Swaps in a nanobody designed against a DUF4286 domain-containing protein

The target is a DUF4286 domain-containing protein from Porphyromonas.

Target sequence: MDKYIYNITFHVSKAVSKEVLEYIKTSLIPIWNGYSHWDTPRLMRVHTPQEDVEAFALQYEVKSIDRLSEFNEHTDKALLLLLDAYPQKVMPFSVLMQEEVWDA

Starting nanobody (VHH), numbered sequentially along the chain: QVQLQESGGGLVQAGGSLRLSCAASAALSSLFGVGWYRQAPGKERAAAAAAYTSGNTFAADSVKGRFTISRDNAKNTVYLQMNSLKPEDTAVYYCAALVRGGIWTNYWGQGTQVTVSS

All structures and outcomes here come from computation, and none reflects a measured affinity.

In trial 1, variant N56T+F58I+T105I behaves as a weaker predicted binder than the starting design. In the binder's CDR2, N56 lies against target L83 and hydrogen bonds to target D84, while F58 covers target K89, V90 and M91. T105, in CDR3, only grazes target S94 and V95. The variant cannot be placed with confidence, so its contacts are unknown. Threonine may be too short to reach D84, and isoleucine lacks the broad face of a ring, but neither effect is tested alone.

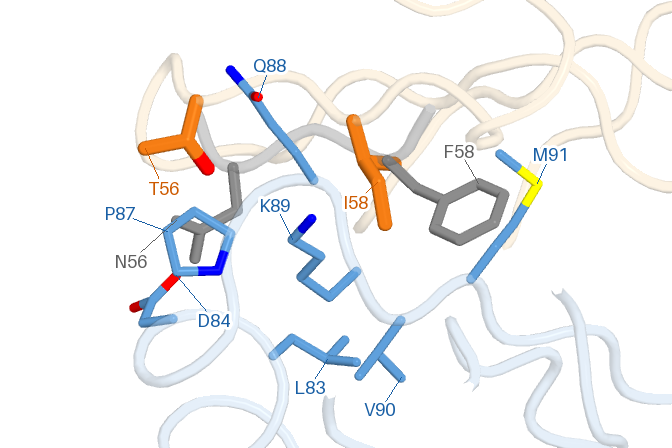
F58I and N56T near target L83, D84 and K89 to M91, with old side chains in gray, new ones in orange and target residues in blue. Each close-up shows one of several predicted models, with close polar atoms joined by dashes; some don't hold up in repeat predictions, and the text doesn't count them.

Trial 2 introduces A50V+W104I, and the binder is predicted to be far looser than the running best. Binder A50, in CDR2, rests on target M91, and W104, in CDR3, brushes target S94, V95 and L96. No reliable pose emerges. A branched valine could crowd M91, or the tryptophan could support the loop's shape more than its light contacts suggest.

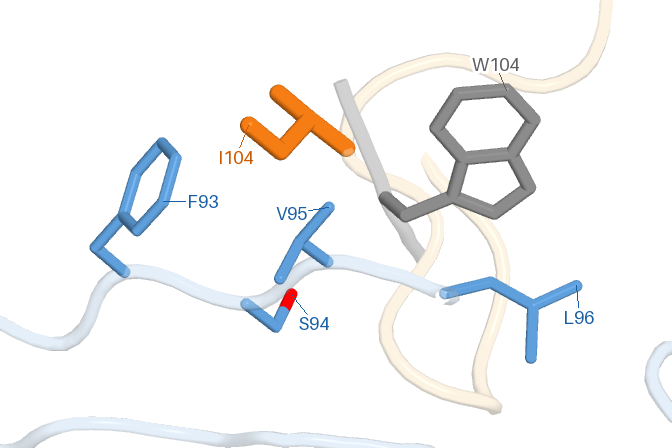
W104I beside target F93, S94, V95 and L96.

In trial 3, what Y52K+S54Y does to predicted binding, relative to the running best, is reduce it. The ring of binder Y52 sits against target L83 and P92, and its CDR2 neighbor S54 lies at the edge of target L80 and D84. The variant's position on the target is uncertain. Lysine would bring a charge to a nonpolar patch, and tyrosine would add much bulk at 54, so either could be responsible.

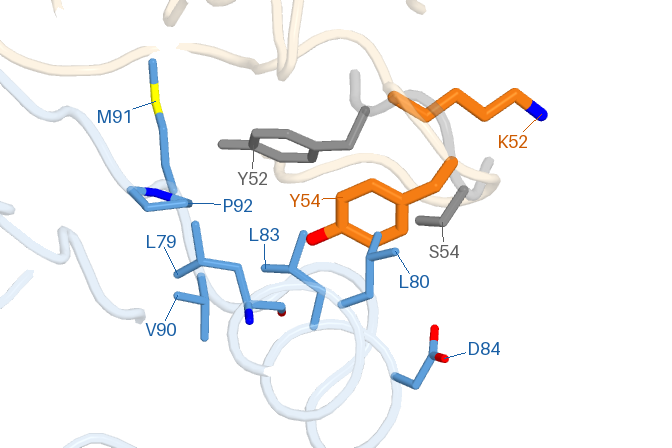
Y52K and S54Y overlaid on the earlier design's pose, near target L80, L83, D84 and P92.

Provided N106G is present, as in trial 4, the binder's hold on the target is expected to tighten greatly. N106, in CDR3, has no persistent contact with the target, whereas G106 forms a backbone-to-backbone hydrogen bond with target strand residue S94. Elsewhere in CDR3, L98 comes to rest on target P92, and R100 gains a hydrogen bond to the backbone of target F71. Glycine has no side chain and adopts backbone angles that are difficult for other residues, which probably lets the loop settle against the strand. N106G is carried forward.

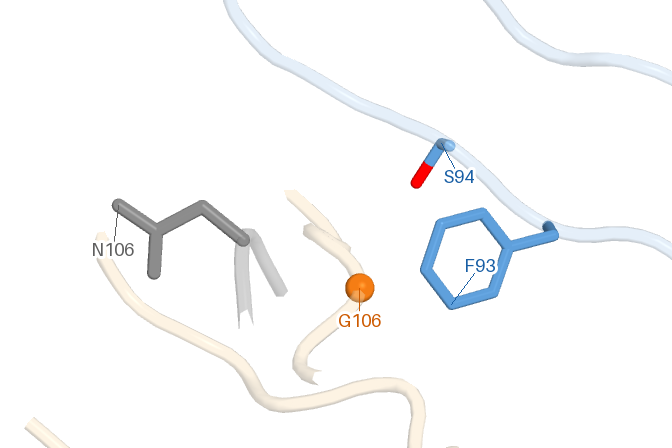
N106G beside target F93 and S94, with the old binder overlaid on the new pose.

Trial 5 sets Y52F+F58Y+G102S against the running best, and the computed outcome is strongly negative for binding. The CDR2 swaps look conservative, removing a hydroxyl from the ring on target L83 and P92 and adding one to the ring on target K89 to M91. Binder G102, in CDR3, skims target L68, S69 and F71. With no dependable pose, the cause remains open. A hydroxyl buried without a partner at 58 or a stiffer loop at 102 could each be costly.

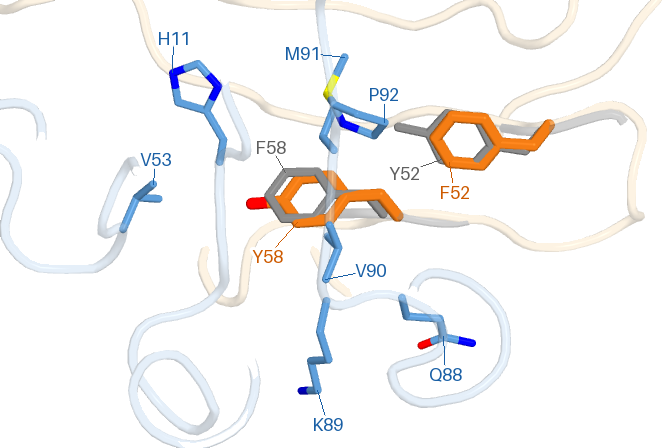
F58Y and Y52F near target H11, V53 and Q88 to P92.

In trial 6, variant F32I+A97S behaves as a severely compromised binder in the prediction. Binder F32, in CDR1, lies across the target's helical leucines L79, L80 and L83, but I32 leaves them and touches target D76 instead. CDR3 position 97 barely reaches target F93 as either alanine or serine. Binder A96 also loses F93, and binder L98 trades packing on target P92 and S94 for packing on M91 and a backbone hydrogen bond with S94. Uncovering the leucine patch is the likeliest cause, although A97S may contribute.

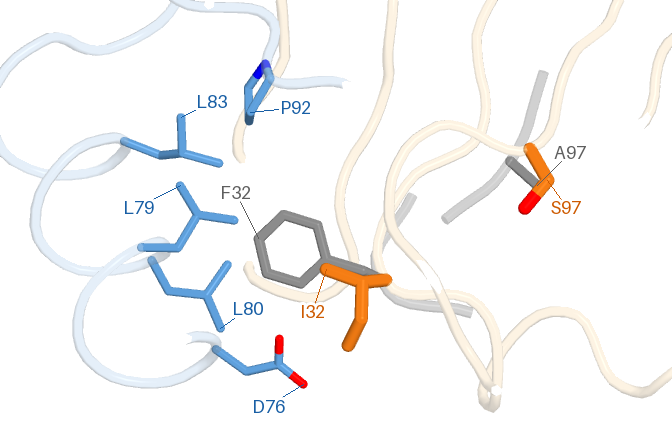
F32I and A97S with target D76, L79, L80, L83 and P92.

Trial 7 introduces F58Y+R100S+I103D, and the modelled binder is likely far looser than the running best. Binder R100 forms a salt bridge with target D76 and bonds to the backbone of target F71, and serine is too short to do the same. Binder I103 nestles among target Y6, W38, L68 and F71, a hydrophobic setting ill suited to aspartate. The variant finds no convincing pose, so these explanations are inferences. F58Y appears in a second losing combination, again without being isolated.

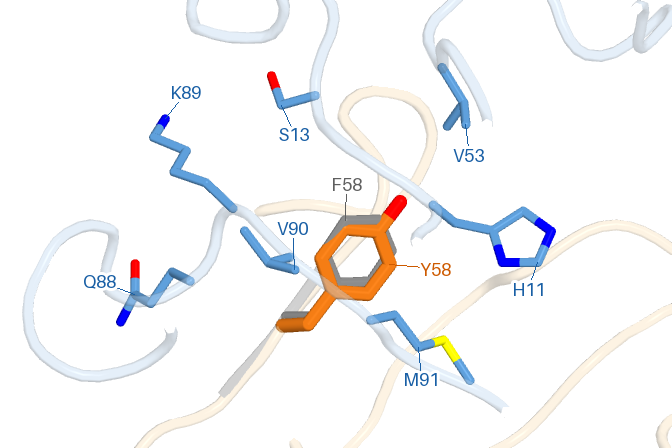
F58Y near target H11, V53, K89, V90 and M91.

In trial 8, what R100Y does to predicted binding is reduce it sharply. The arginine's salt bridge with target D76 and its hydrogen bond to target F71 both disappear, and the tyrosine only grazes D76. The binder's CDR3 adjusts: the G101 backbone bonds to D76 and W104 meets target S94, while L98 loses S94 and the W104 backbone loses its bond to target Y6. This single swap suggests that the site needs arginine's positive charge and hydrogen bond donors, for which aromatic bulk is no substitute.

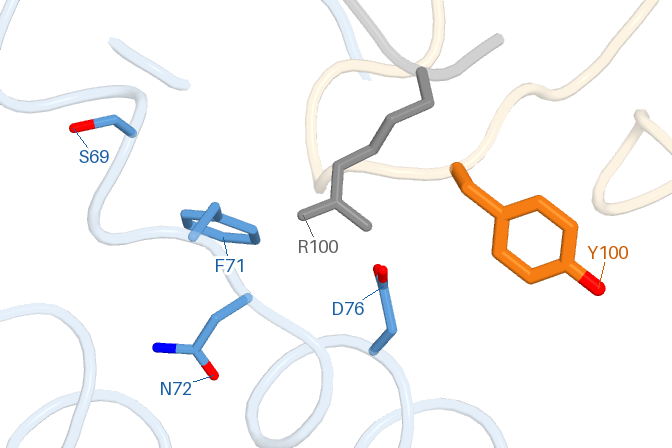
R100Y near target S69, F71, N72 and D76.

With F58L+T105R+G106A present in trial 9, the binder's hold is expected to loosen greatly. These swaps replace the ring on target K89 to M91, put a long charged side chain where binder T105 rests on target V95, and add a methyl group to the glycine paired with target S94. The resulting complex is too uncertain to read. Even alanine may hinder the close approach at 106, but the other swaps could equally explain the loss.

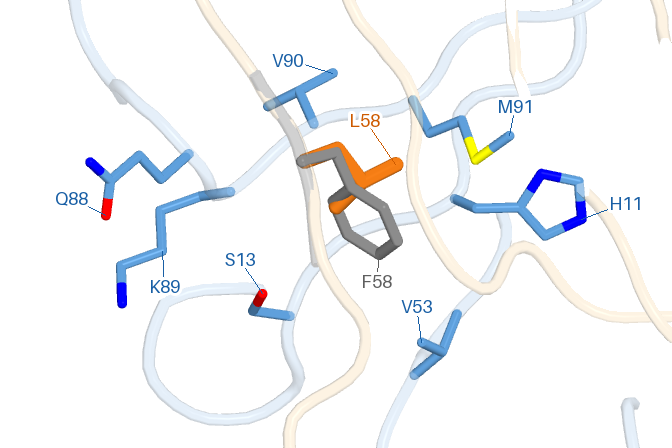
F58L overlaid on the earlier design's pose, near target H11, V53 and K89 to M91.

Trial 10 compares G35S+G106F with the running best, and the computed outcome is strongly negative for binding. Binder G35, in CDR1, makes only glancing contact with target M91, and binder G106 holds the backbone bond to target S94. No trustworthy pose is obtained. Phenylalanine is a large addition where the two backbones meet and is the more obvious suspect, though this trial cannot separate the swaps.

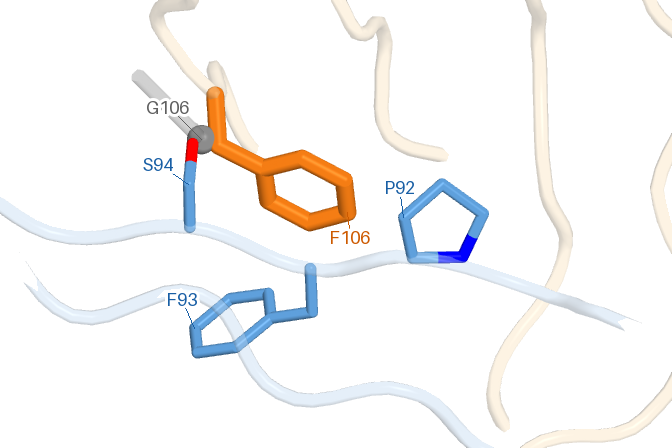
G106F beside target P92, F93 and S94.

In trial 11, variant G35S+S54N behaves as an improved predicted binder. S35 now packs against target M91, which the glycine hardly reached. N54 extends farther than serine, lying on target L80 and hydrogen bonding to target D84. Binder A47 also meets M91, and binder N56 bonds to the backbone of target L83, although binder D61 comes near the like charge of target D52. Both swaps seem to fill small gaps, and the credit cannot be divided. Since G35S is tolerated here, G106F probably caused the loss in trial 10. G35S and S54N join N106G in the running best.

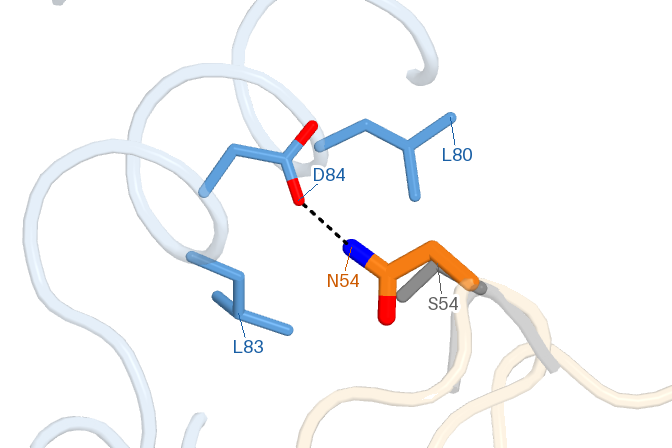
S54N beside target L80, L83 and D84.

Trial 12 introduces I103L+T105V+G106V, and the binder is predicted to be far looser than the running best. L103 keeps target Y6 and W38 and exchanges target T75 for L68 and F71. V105 gives up the threonine's contact with target V95 and only brushes S94. V106 packs against target F93 and S94, but the backbone hydrogen bond is gone, and binder S35 loses target M91. The added nonpolar contact apparently does not repay the lost backbone pairing, though the swaps are not tested separately.

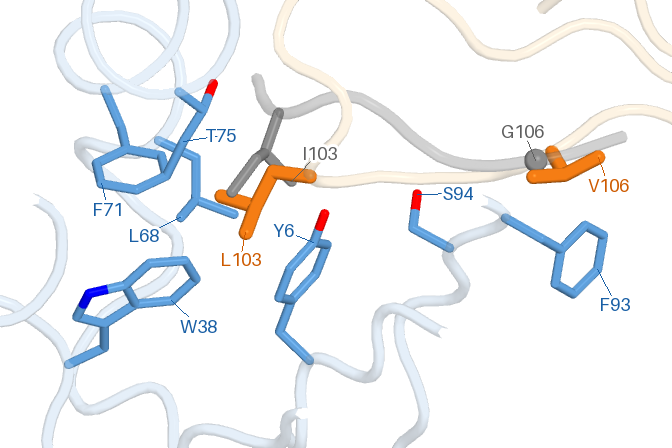
I103L and G106V with target Y6, W38, L68, F71, T75, F93 and S94.

In trial 13, what T57Y+A96V+G106Y does to predicted binding is reduce it heavily. Binder T57, in CDR2, pairs its backbone with target Q88, and in CDR3 A96 lies against target F93 while G106 pairs with target S94. The variant has no well-defined pose. Every swap enlarges a residue where the chains already meet closely, so crowding is a reasonable explanation.

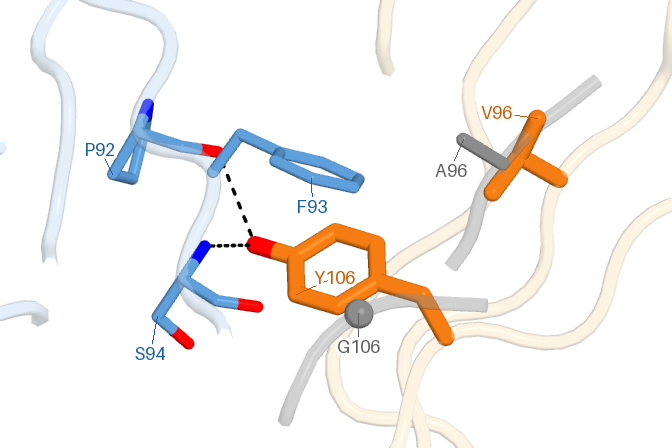
G106Y and A96V near target P92, F93 and S94.

Provided T53R+G101D+I103V is present, as in trial 14, the binder's hold is expected to tighten. Binder T53 in CDR2 and G101 in CDR3 have no lasting target contacts, and R53 and D101 merely graze target L80 and L68, respectively. V103 keeps target Y6 and W38 but loses T75. Binder Y52 gains packing on target M91 and a hydrogen bond to the backbone of target P92, while binder S35 loses M91 and the W104 backbone loses its bond to Y6. Binder D61 no longer sits close to the charge of target D52. The swapped residues' own contacts do not explain the gain, which may come from a small reseating of the binder. All three swaps are carried forward.

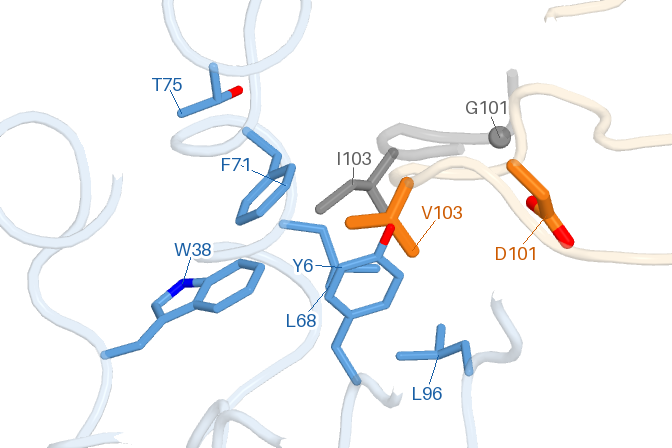
I103V and G101D near target Y6, W38, L68, F71 and T75.

Trial 15 sets G106L against the running best, and the computed outcome is strongly negative for binding. Leucine packs on target F93 but forfeits the backbone hydrogen bond with target S94. Binder Y37, A96 and V103 lose target H11, F93 and Y6, respectively, and new contacts, including a salt bridge from binder R53 to target D76, do not compensate. Made alone, this swap supports the inference that a side chain at 106 keeps CDR3 from seating against the strand, in keeping with every other residue tried there.

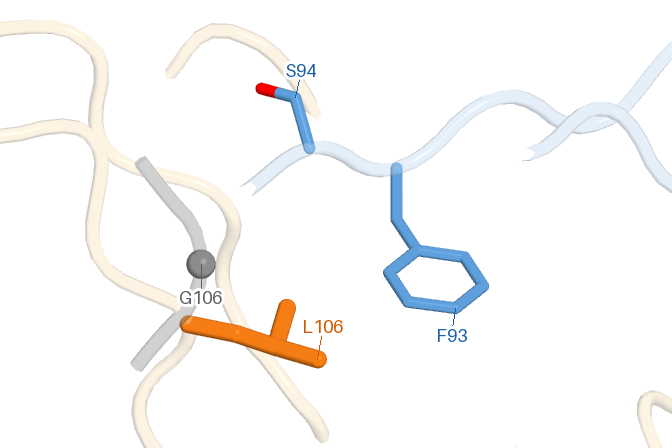
G106L beside target F93 and S94.

In trial 16, variant A50M+Y52L+A59S behaves as a much weaker predicted binder. Within CDR2, A50 sits against target M91, A59 skims target Q88, and Y52 covers target L83, M91 and P92 while bonding to the P92 backbone. The variant cannot be positioned reliably. Leucine lacks both the ring and the hydroxyl of tyrosine, and methionine at 50 may overfill the space beside M91.

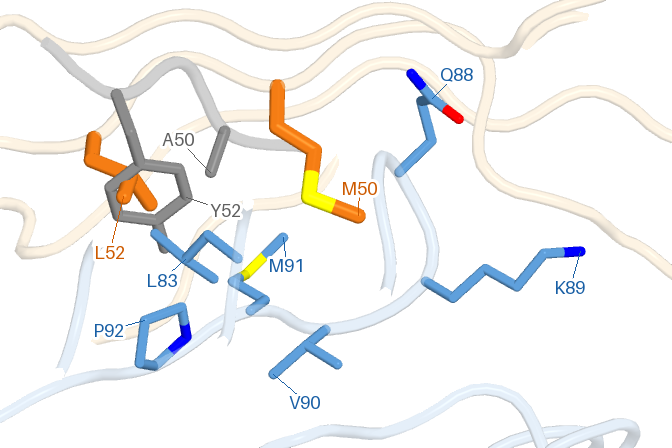
Y52L and A50M near target L83 and Q88 to P92.

The best design overall is the trial 14 variant, carrying G35S+T53R+S54N+G101D+I103V+N106G. It is predicted to bind far better than the starting design, and its interface is modelled with confidence.

Final sequence: QVQLQESGGGLVQAGGSLRLSCAASAALSSLFGVSWYRQAPGKERAAAAAAYRNGNTFAADSVKGRFTISRDNAKNTVYLQMNSLKPEDTAVYYCAALVRDGVWTGYWGQGTQVTVSS

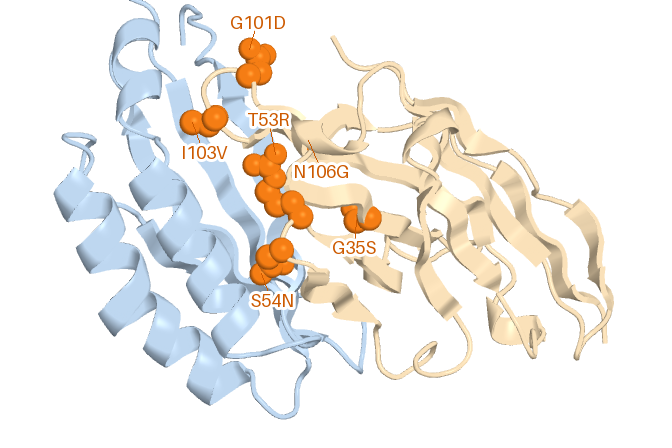
The whole final complex, with the target in pale blue, the binder in pale orange and side chains that differ from the start as orange spheres.

For this target, the predictions most clearly favor glycine at binder position 106, pairing with the backbone of target S94, and arginine at 100, reaching target D76 and F71. Both preferences rest on single swaps. Evidence from combined swaps also favors aromatic cover for the target's nonpolar surface, with binder F32 on L79, L80 and L83, Y52 on L83, M91 and P92, and F58 on K89 to M91. It likewise supports asparagines at 54 and 56 for target D84, valine or isoleucine at 103 against target Y6 and W38, and alanines at 50 and 96 beside target M91 and F93. Binder Y37 and W108 also cover F93 but are never varied. The predictions disfavor a side chain at 106 and loss of the charge at 100 and, less certainly, replacing the rings at 32, 52 and 58, placing charge on hydrophobic patches or adding bulk where the chains already fit closely.